Biochemist: The target is holo-[acyl-carrier-protein] synthase from an unclassified member of candidate division Zixibacteria: MNLGLGVDIVSVPRIRKALKNNKFKNKIFTPREISYCQKRKNPEIYFAARFAAKEAVKKALAGKLKKIDWKEVEVAHNRDSSPKINLDSKVKKKLKNPKILITLSHTHEFAVAVAYLIKT

The starting nanobody, numbered sequentially along its chain, is: DVQLVESGGGSVQAGGSLRLSCAASGRDVILLSMAWFRQAPGKEREFVVAIRSIYGRTSYADSVKGRFTISVDNAKDTVYLQMNSLKPEDTAVYYCAASEELLRRGEDYDYWGLGTQVTVSS

In silico complex, binder last:
């Protein structure tokens, strides 16, 4: 059936430069994501991973929605600290409560995310 | 909405240079996929160059590689096209285009400028 798959890779240094602009940060990331990332030793790596995750999810959903805003896709965590995706309530309704798997990886130079839309 | 205003067009002899500017408003350029297209009289609009600043990725049409360079000033939300070693076949109206989608979806762009004329004489 129609499953969605998306991948994105982003430069950590480029995200670091972009984060100097507070408008960029606040447009892309939710308050919860900002709070989480800024508590980390190297926040730019965690921000880059979230940017990549949001893009990966948007790519996985591209055949189902025309446009998805950055904050409508939020990276959160399960109890076991594995990443999960929270979708804005309007997006969830349009897609009929989709199930999305996400995995993240990084180096000091790059962050990568893979998103998989499991049917519904 | 994104509004795009091109400038810097003009006439130049073959071998010369011009620099085009595209000022964007309504969105930060760093979050846009930006491109230049051109259209000569009686021809279809053709792709020239695209940039996705946040990814550090540029893509040039083969006909302009090595001669044209795209750059971005994020503080001014302005994209530049430096055109060197101009040829008569570069004569066209040059259009700035933008999309809020960073996906690779072909070359459909949501926002277009009105264009600026570039004329290259022999």
């Amino acid at each position: 059936m129609n499953l969605g798959l998306g991948v994105d890779i982003v430069s950590v240094p480029r995200i670091r430069k972009a984060l100097k602009n507070n408008k960029f940060k606040n447009k892309i990331f939710t308050p919860r994501e900002i709070s989480y990332c800024q508590k980390r030793k190297n926040p730019e790596i965690y921000f880059a991973a979230r940017f990549a995750a949001k893009e990966a999810v948007k790519k996985a959903l591209a055949g189902k929605l025309k446009k998805i805003d950055w904050k409508e896709v939020e990276v959160a965590h399960n109890r076991d600290s594995s990443p999960k995706i929270n979708l804005d309530s309007k997006v969830k309704k349009k897609l009929k409560n989709p199930k999305i798997l996400i995995t993240l990886s990084h180096t000091h130079e790059f962050a990568v995310a893979v998103a998989y839309l499991i049917k519904t | 909405d994104v509004q795009l205003v091109e400038s810097g067009g003009g006439s130049v002899q073959a071998g010369g240079s011009l620099r085009l500017s595209c000022a964007a408003s309504g969105r930060d350029v760093i979050l846009l996929s930006m491109a230049w297209f051109r259209q000569a009289p009686g021809k279809e609009r053709e792709f020239v160059v695209a940039i996705r600043s946040i990814y550090g990725r540029t893509s040039y049409a083969d006909s302009v590689k090595g001669r044209f360079t795209i750059s971005v000033d994020n503080a001014k939300d302005t994209v530049y096209l430096q055109m060197n070693s101009l040829k008569p076949e570069d004569t066209a109206v040059y259009y700035c285009a933008a999309s809020e989608e960073l996906l690779r979806r072909g070359e459909d762009y949501d926002y277009w400028g009105l264009g600026t004329q570039v004329t290259v004489s022999s």

Structural biologist: Every structure and binding effect discussed here is a computational prediction, not something measured in a laboratory.

Biochemist: What does the first step, S53E in the binder's CDR2, do?

Structural biologist: Predicted binding is stronger, so this design becomes the current lead. S53 only grazes the target's R14, whereas E53 forms a hydrogen bond with it involving the backbone. An acid beside an arginine plausibly suits the local charge too. In CDR1, the binder's D28 gains a salt bridge to the target's K27, and the binder's R27 no longer holds its positive charge near that lysine.

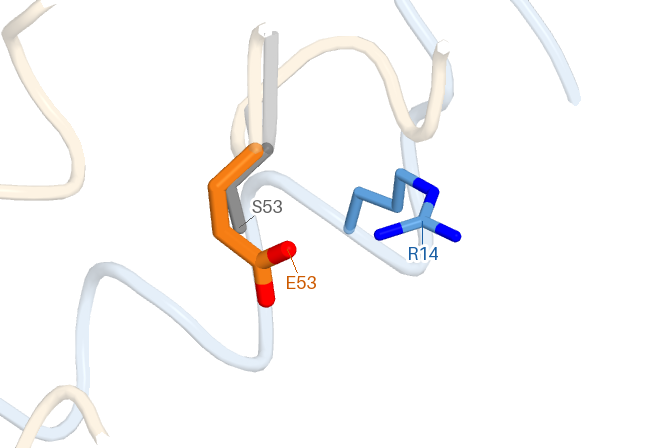
S53E beside R14, with the old side chain gray, the new one orange and the target's residues blue. Dashes in these pictures mark polar contacts in a single prediction; the discussion ignores those that don't recur across predictions.

Biochemist: What about V29F in CDR1?

Structural biologist: Predicted binding is essentially unchanged, and the current lead stays. Neither valine nor phenylalanine makes a lasting target contact here, so the ring seems to add nothing. The binder's R27 returns near the target's K27 and its Y55 leaves the target's F51, with little net effect.

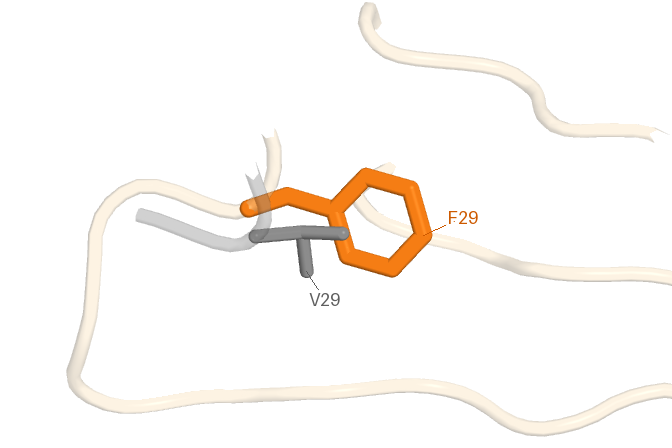
V29F, with no target residue close enough to be drawn.

Biochemist: How does R27Y + I54V + G56T, across CDR1 and CDR2, compare?

Structural biologist: It is strongly disfavored by the calculation, which finds no reliable way to place the binder. In the current lead, I54 nestles against the target's I15, F24 and F51, while R27 and G56 only brush the target's K27 and R14, respectively. Valine might underfill that hydrophobic patch, or threonine might restrict a turn that needs glycine, but these effects can't be separated.

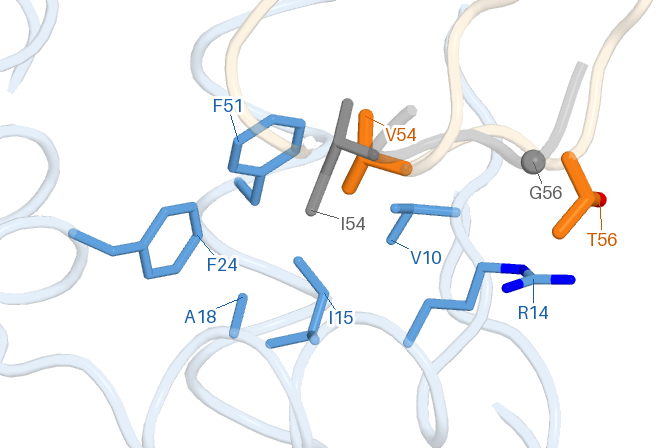
I54V and G56T near the target's R14, I15, F24 and F51.

Biochemist: And Y55F + L102H + Y111G, in CDR2 and CDR3?

Structural biologist: These are expected to hurt badly, and no dependable complex emerges. The binder's Y55 normally hydrogen-bonds to the target's D8 and lies against V10 and F51. Its L102 rests on the target's W70, and Y111 skims K67. Losing the tyrosine hydroxyl or making the leucine site polar could each be costly, though neither is isolated.

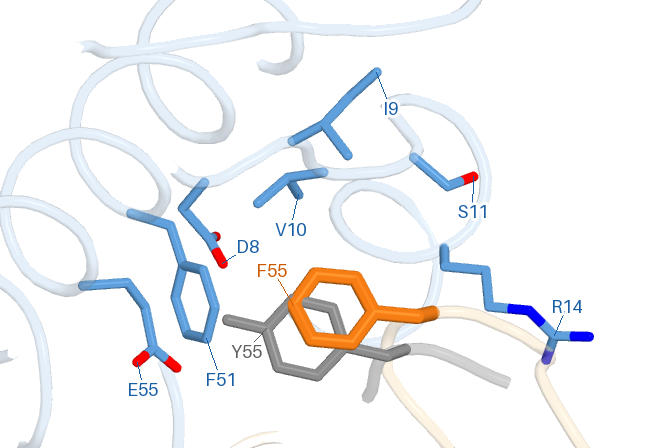
Y55F near the target's D8, V10, F51 and E55.

Biochemist: What happens with L31I in CDR1?

Structural biologist: Predicted binding is much stronger, making this the current lead, with S53E retained. Surprisingly, L31 sits against the target's F24, K27 and I28, while I31 has no persistent contact. The binder shifts: its L32 reaches the target's W70, and D28 and V29 form backbone hydrogen bonds with the target's K27 and K23, respectively.

It gives up the D28 salt bridge, along with the contacts of its Y55 and L103 with the target's F51 and K59. Isoleucine branches closer to the backbone than leucine, so I infer that it reshapes the loop and lets its neighbors fit better.

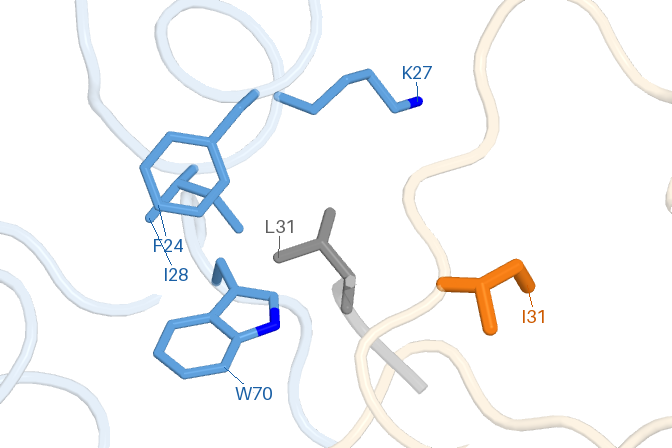
L31I near the target's F24, K27, I28 and W70.

Biochemist: Next is V29E + I30Q + G56Q, in CDR1 and CDR2.

Structural biologist: Predicted binding is far weaker, with no trustworthy arrangement of the chains. In the current lead, V29 has its backbone bond to the target's K23, I30 lies against K23, F24 and K27, and G56 is at the edge of R14. Polar glutamine may be a poor substitute for I30 against an aromatic ring and lysine carbon chains, but any of the changes could contribute.

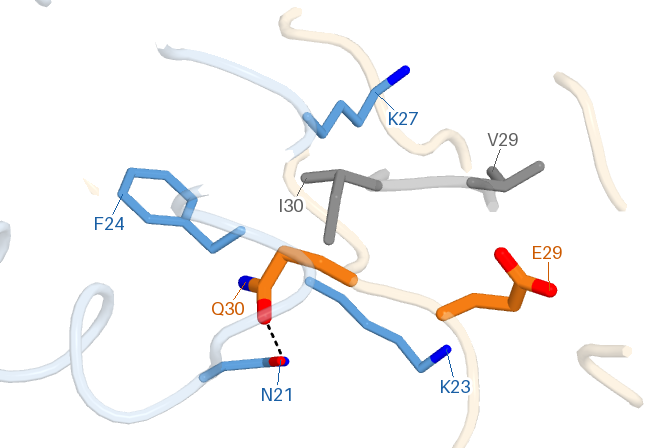
I30Q and V29E near the target's K23, F24 and K27.

Biochemist: What does Y55W do in CDR2?

Structural biologist: The calculation strongly disfavors it. Tryptophan keeps the hydrogen bond to the target's D8, but loses tyrosine's contact with V10 and leans against the target's E55 and K59. The bulkier ring apparently trades a hydrophobic neighbor for charged ones, which suggests that shape matters here as well as hydrogen bonding.

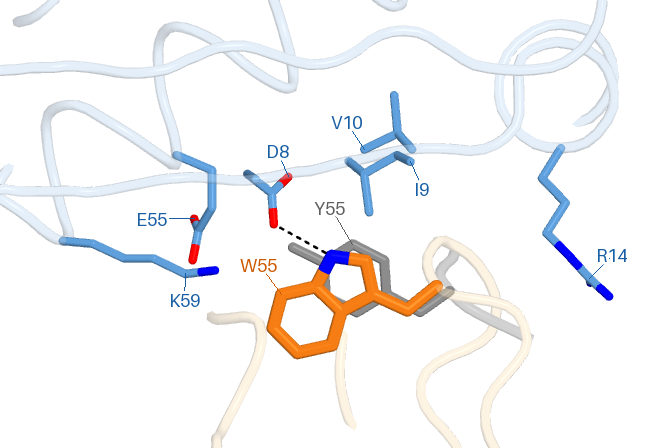
Y55W among the target's D8, V10, E55 and K59.

Biochemist: And L32F + E101G + D110S, in CDR1 and CDR3?

Structural biologist: Together they are expected to hurt a great deal. F32 keeps leucine's contacts with the target's F51 and W70 and adds F24 and I28. However, G101 loses glutamate's salt bridge to the target's K58 and only grazes W70, while S110 loses a faint contact with K67.

The binder's L102 also leaves the target's F51, although its R104 gains contact with A62 and hydrogen bonds to the backbone of L65 and K66. The larger ring may displace L102, or glycine may loosen CDR3. Either way, new contacts don't guarantee a better prediction.

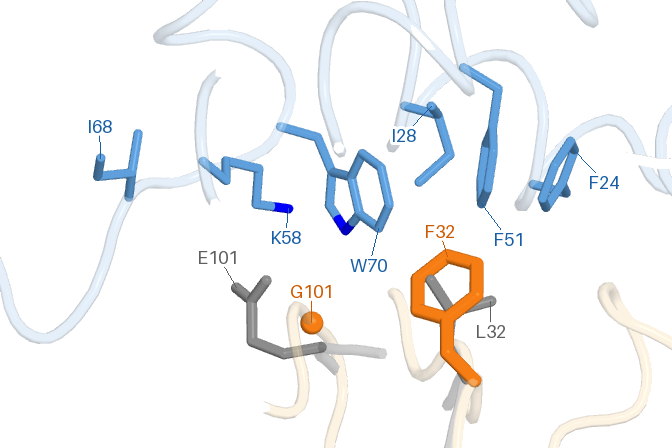
L32F and E101G near the target's F24, F51, K58 and W70.

Biochemist: What about reversing a CDR3 charge with R104D?

Structural biologist: Predicted binding stays about level, so arginine is kept. In the current lead R104 makes only glancing contact with the target's A62, and aspartate makes none that persists. This position appears too peripheral for its charge to matter much.

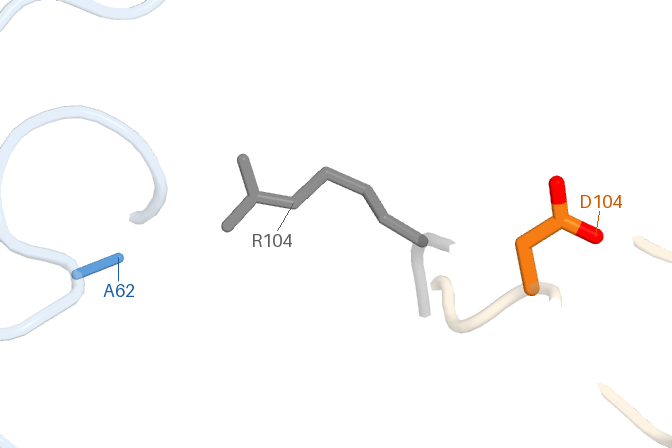
R104D near the target's A62.

Biochemist: How does V29D in CDR1 fare?

Structural biologist: Predicted binding is weaker. The backbone hydrogen bond from position 29 to the target's K23 disappears, with nothing in its place. The binder's E100 also exchanges a backbone bond to the target's W70 for a salt bridge with K27. Aspartate may unsettle the loop, though the contacts don't establish the cause. Nearby target lysines evidently don't make every acid useful.

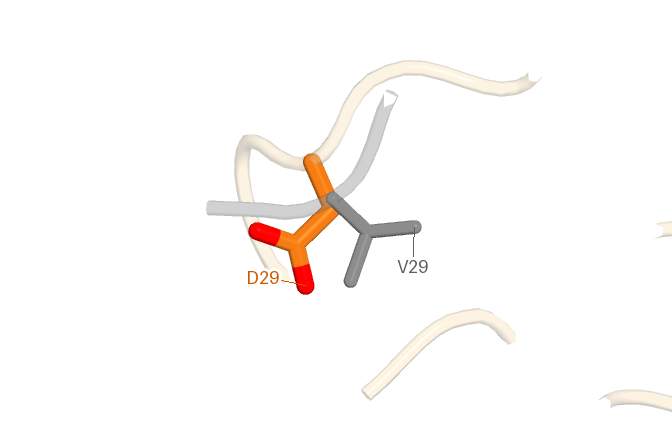
V29D, with no target residue near enough to be shown.

Biochemist: Then G26E + D28R + L102E, in CDR1 and CDR3?

Structural biologist: The calculation heavily disfavors them and cannot settle on a binding mode. In the current lead, G26 skims the target's K23, D28 lies against K27 with a backbone hydrogen bond, and L102 touches the target's F51, E55 and W70. Arginine would face a positive lysine, and glutamate at 102 would sit among aromatic rings beside another acid. Both are plausible liabilities, unproven individually.

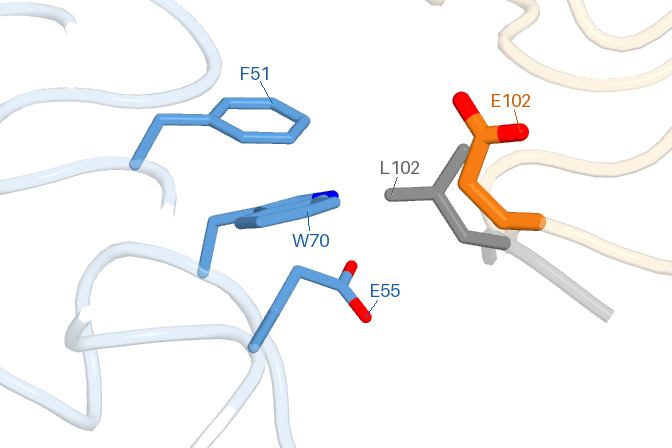
L102E near the target's F51, E55 and W70.

Biochemist: What about E53D + I54V + Y55F, all in CDR2?

Structural biologist: Predicted binding is much weaker, and the binder's placement is uncertain. Each change trims a residue that engages the target: E53 at R14, I54 at I15, F24 and F51, and Y55 at D8 and V10. Phenylalanine also lacks the hydroxyl for bonding to D8. Substitutions that look conservative may add up in a closely fitted loop.

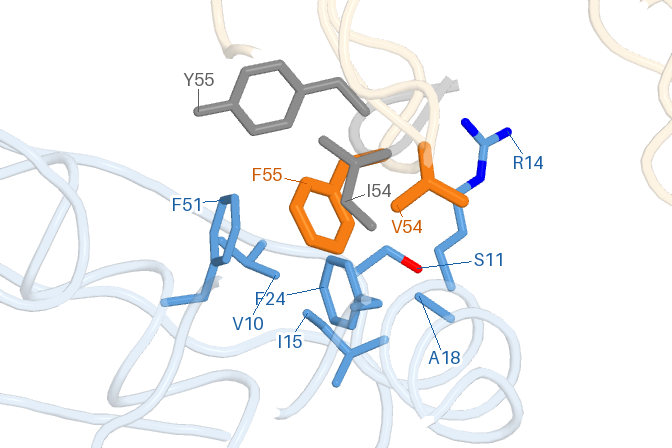
Y55F and I54V near the target's V10, I15, F24 and F51.

Biochemist: How about D28Y + L32G + G56Q, in CDR1 and CDR2?

Structural biologist: This combination is expected to hurt severely. Y28 loses aspartate's hold on the target's K27 and merely brushes K23, and G32 gives up leucine's contacts with F51 and W70. Q56 does gain a hydrogen bond and close contact with the target's R14.

The binder shifts, its I31 replacing I30 and I54 against the target's F24 and also reaching I28. Its V29 touches the target's K23 but loses the backbone bond. Removing the leucine side chain may contribute, though that isn't isolated.

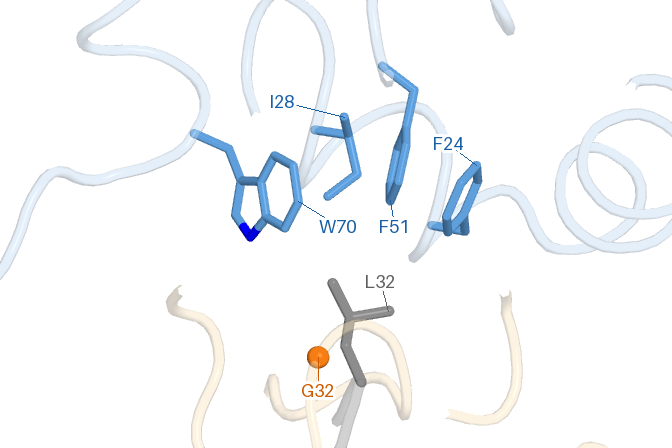
L32G near the target's F24, I28, F51 and W70.

Biochemist: And D110I in CDR3?

Structural biologist: It is disfavored by the calculation. D110 is only loosely in touch with the target's K67, and isoleucine loses even that, while the binder's E53 gains a salt bridge to the target's R14. These contacts explain little. Perhaps the acid provides longer-range attraction to the lysine or supports the loop's shape.

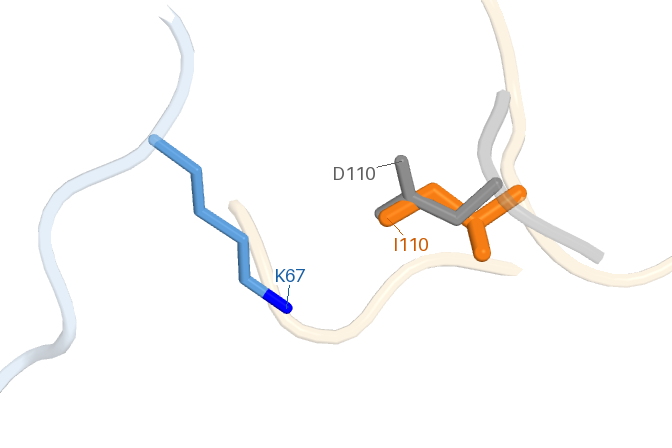
D110I near the target's K67.

Biochemist: What does L102V do in the same loop?

Structural biologist: The calculation is about indifferent, so leucine stays. Valine keeps the contact with the target's W70 but no longer reaches the target's F51 or E55. The binder's Y55 picks up F51, which may compensate for the shorter side chain.

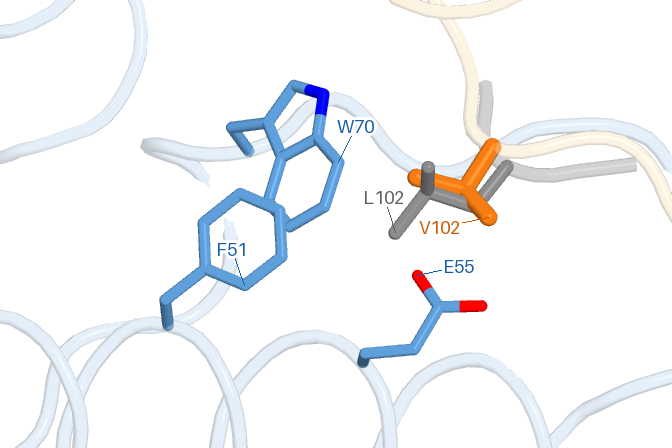
L102V near the target's F51, E55 and W70.

Biochemist: What about L32I in CDR1?

Structural biologist: Predicted binding is weaker. Leucine spans the target's F51 and W70, whereas isoleucine touches only W70. The binder's Y55 gains contact with the target's I9, apparently not enough to compensate. The two side chains are isomers, so branching seems to matter here beyond hydrophobicity.

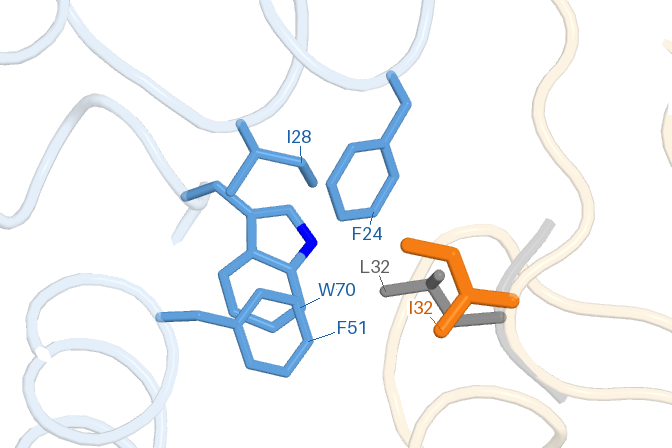
L32I near the target's F51 and W70.

Biochemist: And I30V, also in CDR1?

Structural biologist: It is expected to make little difference, and isoleucine is retained. Valine lies against the same target residues, K23, F24 and K27, so the extra carbon seems dispensable.

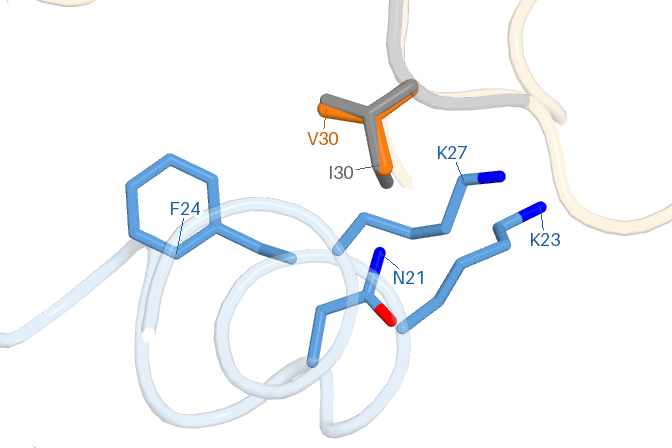
I30V beside the target's K23, F24 and K27.

Biochemist: How does V29Y + E101Q + L102I, in CDR1 and CDR3, compare?

Structural biologist: It is favored by the calculation and becomes the current lead. Y29 loses valine's backbone bond and only lightly touches the target's K23 and K27. Q101 replaces the salt bridge to the target's K58 with a hydrogen bond and rests against W70, while I102 keeps leucine's contacts with the target's F51, E55 and W70.

The binder's Y55 also regains the target's F51, and E100 forms a salt bridge with K27. Neutral glutamine may suit a spot between a lysine and an aromatic ring, but no single change can take the credit.

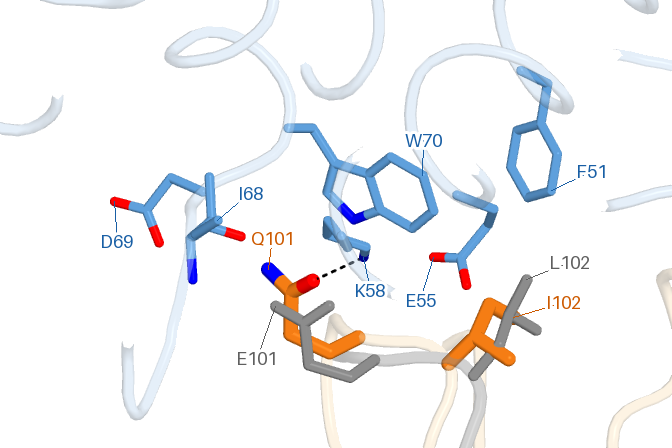
L102I and E101Q near the target's F51, E55, K58 and W70.

Biochemist: Which design is best overall?

Structural biologist: The one carrying V29Y + L31I + S53E + E101Q + L102I. Its predicted binding is far stronger than that of the starting nanobody, and its interface is modelled with confidence. The sequence is: DVQLVESGGGSVQAGGSLRLSCAASGRDYIILSMAWFRQAPGKEREFVVAIREIYGRTSYADSVKGRFTISVDNAKDTVYLQMNSLKPEDTAVYYCAASEQILRRGEDYDYWGLGTQVTVSS

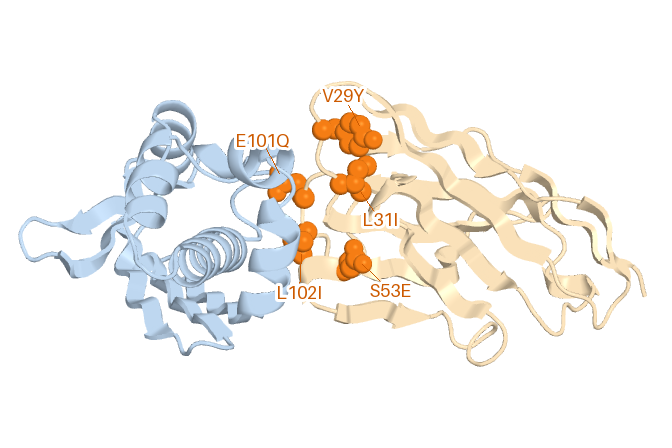
The whole final complex, with the target pale blue, the binder pale orange and side chains that differ from the start as orange spheres.

Biochemist: So what does this target want from a binder?

Structural biologist: The predictions favor aliphatic side chains against its aromatic F24, F51 and W70. On the binder, that means isoleucine or valine at 30, leucine at 32, isoleucine at 54, and leucine, isoleucine or valine at 102. Isoleucine is strongly preferred to leucine at 31, apparently for how it sets the loop. Tyrosine at 55 bonds to the target's D8 while lying against V10 and F51.

Around that core, they favor polar partners for the target's basic residues: the binder's E53 for R14, D28 and E100 for K27, Q101 for K58, and D110 for K67.

They argue against tryptophan at binder position 55, isoleucine at 32 or 110, and aspartate at 29. Trimming several CDR2 residues at once, or putting polar groups at 30 or 102, also looks risky, though that evidence comes only from combined changes.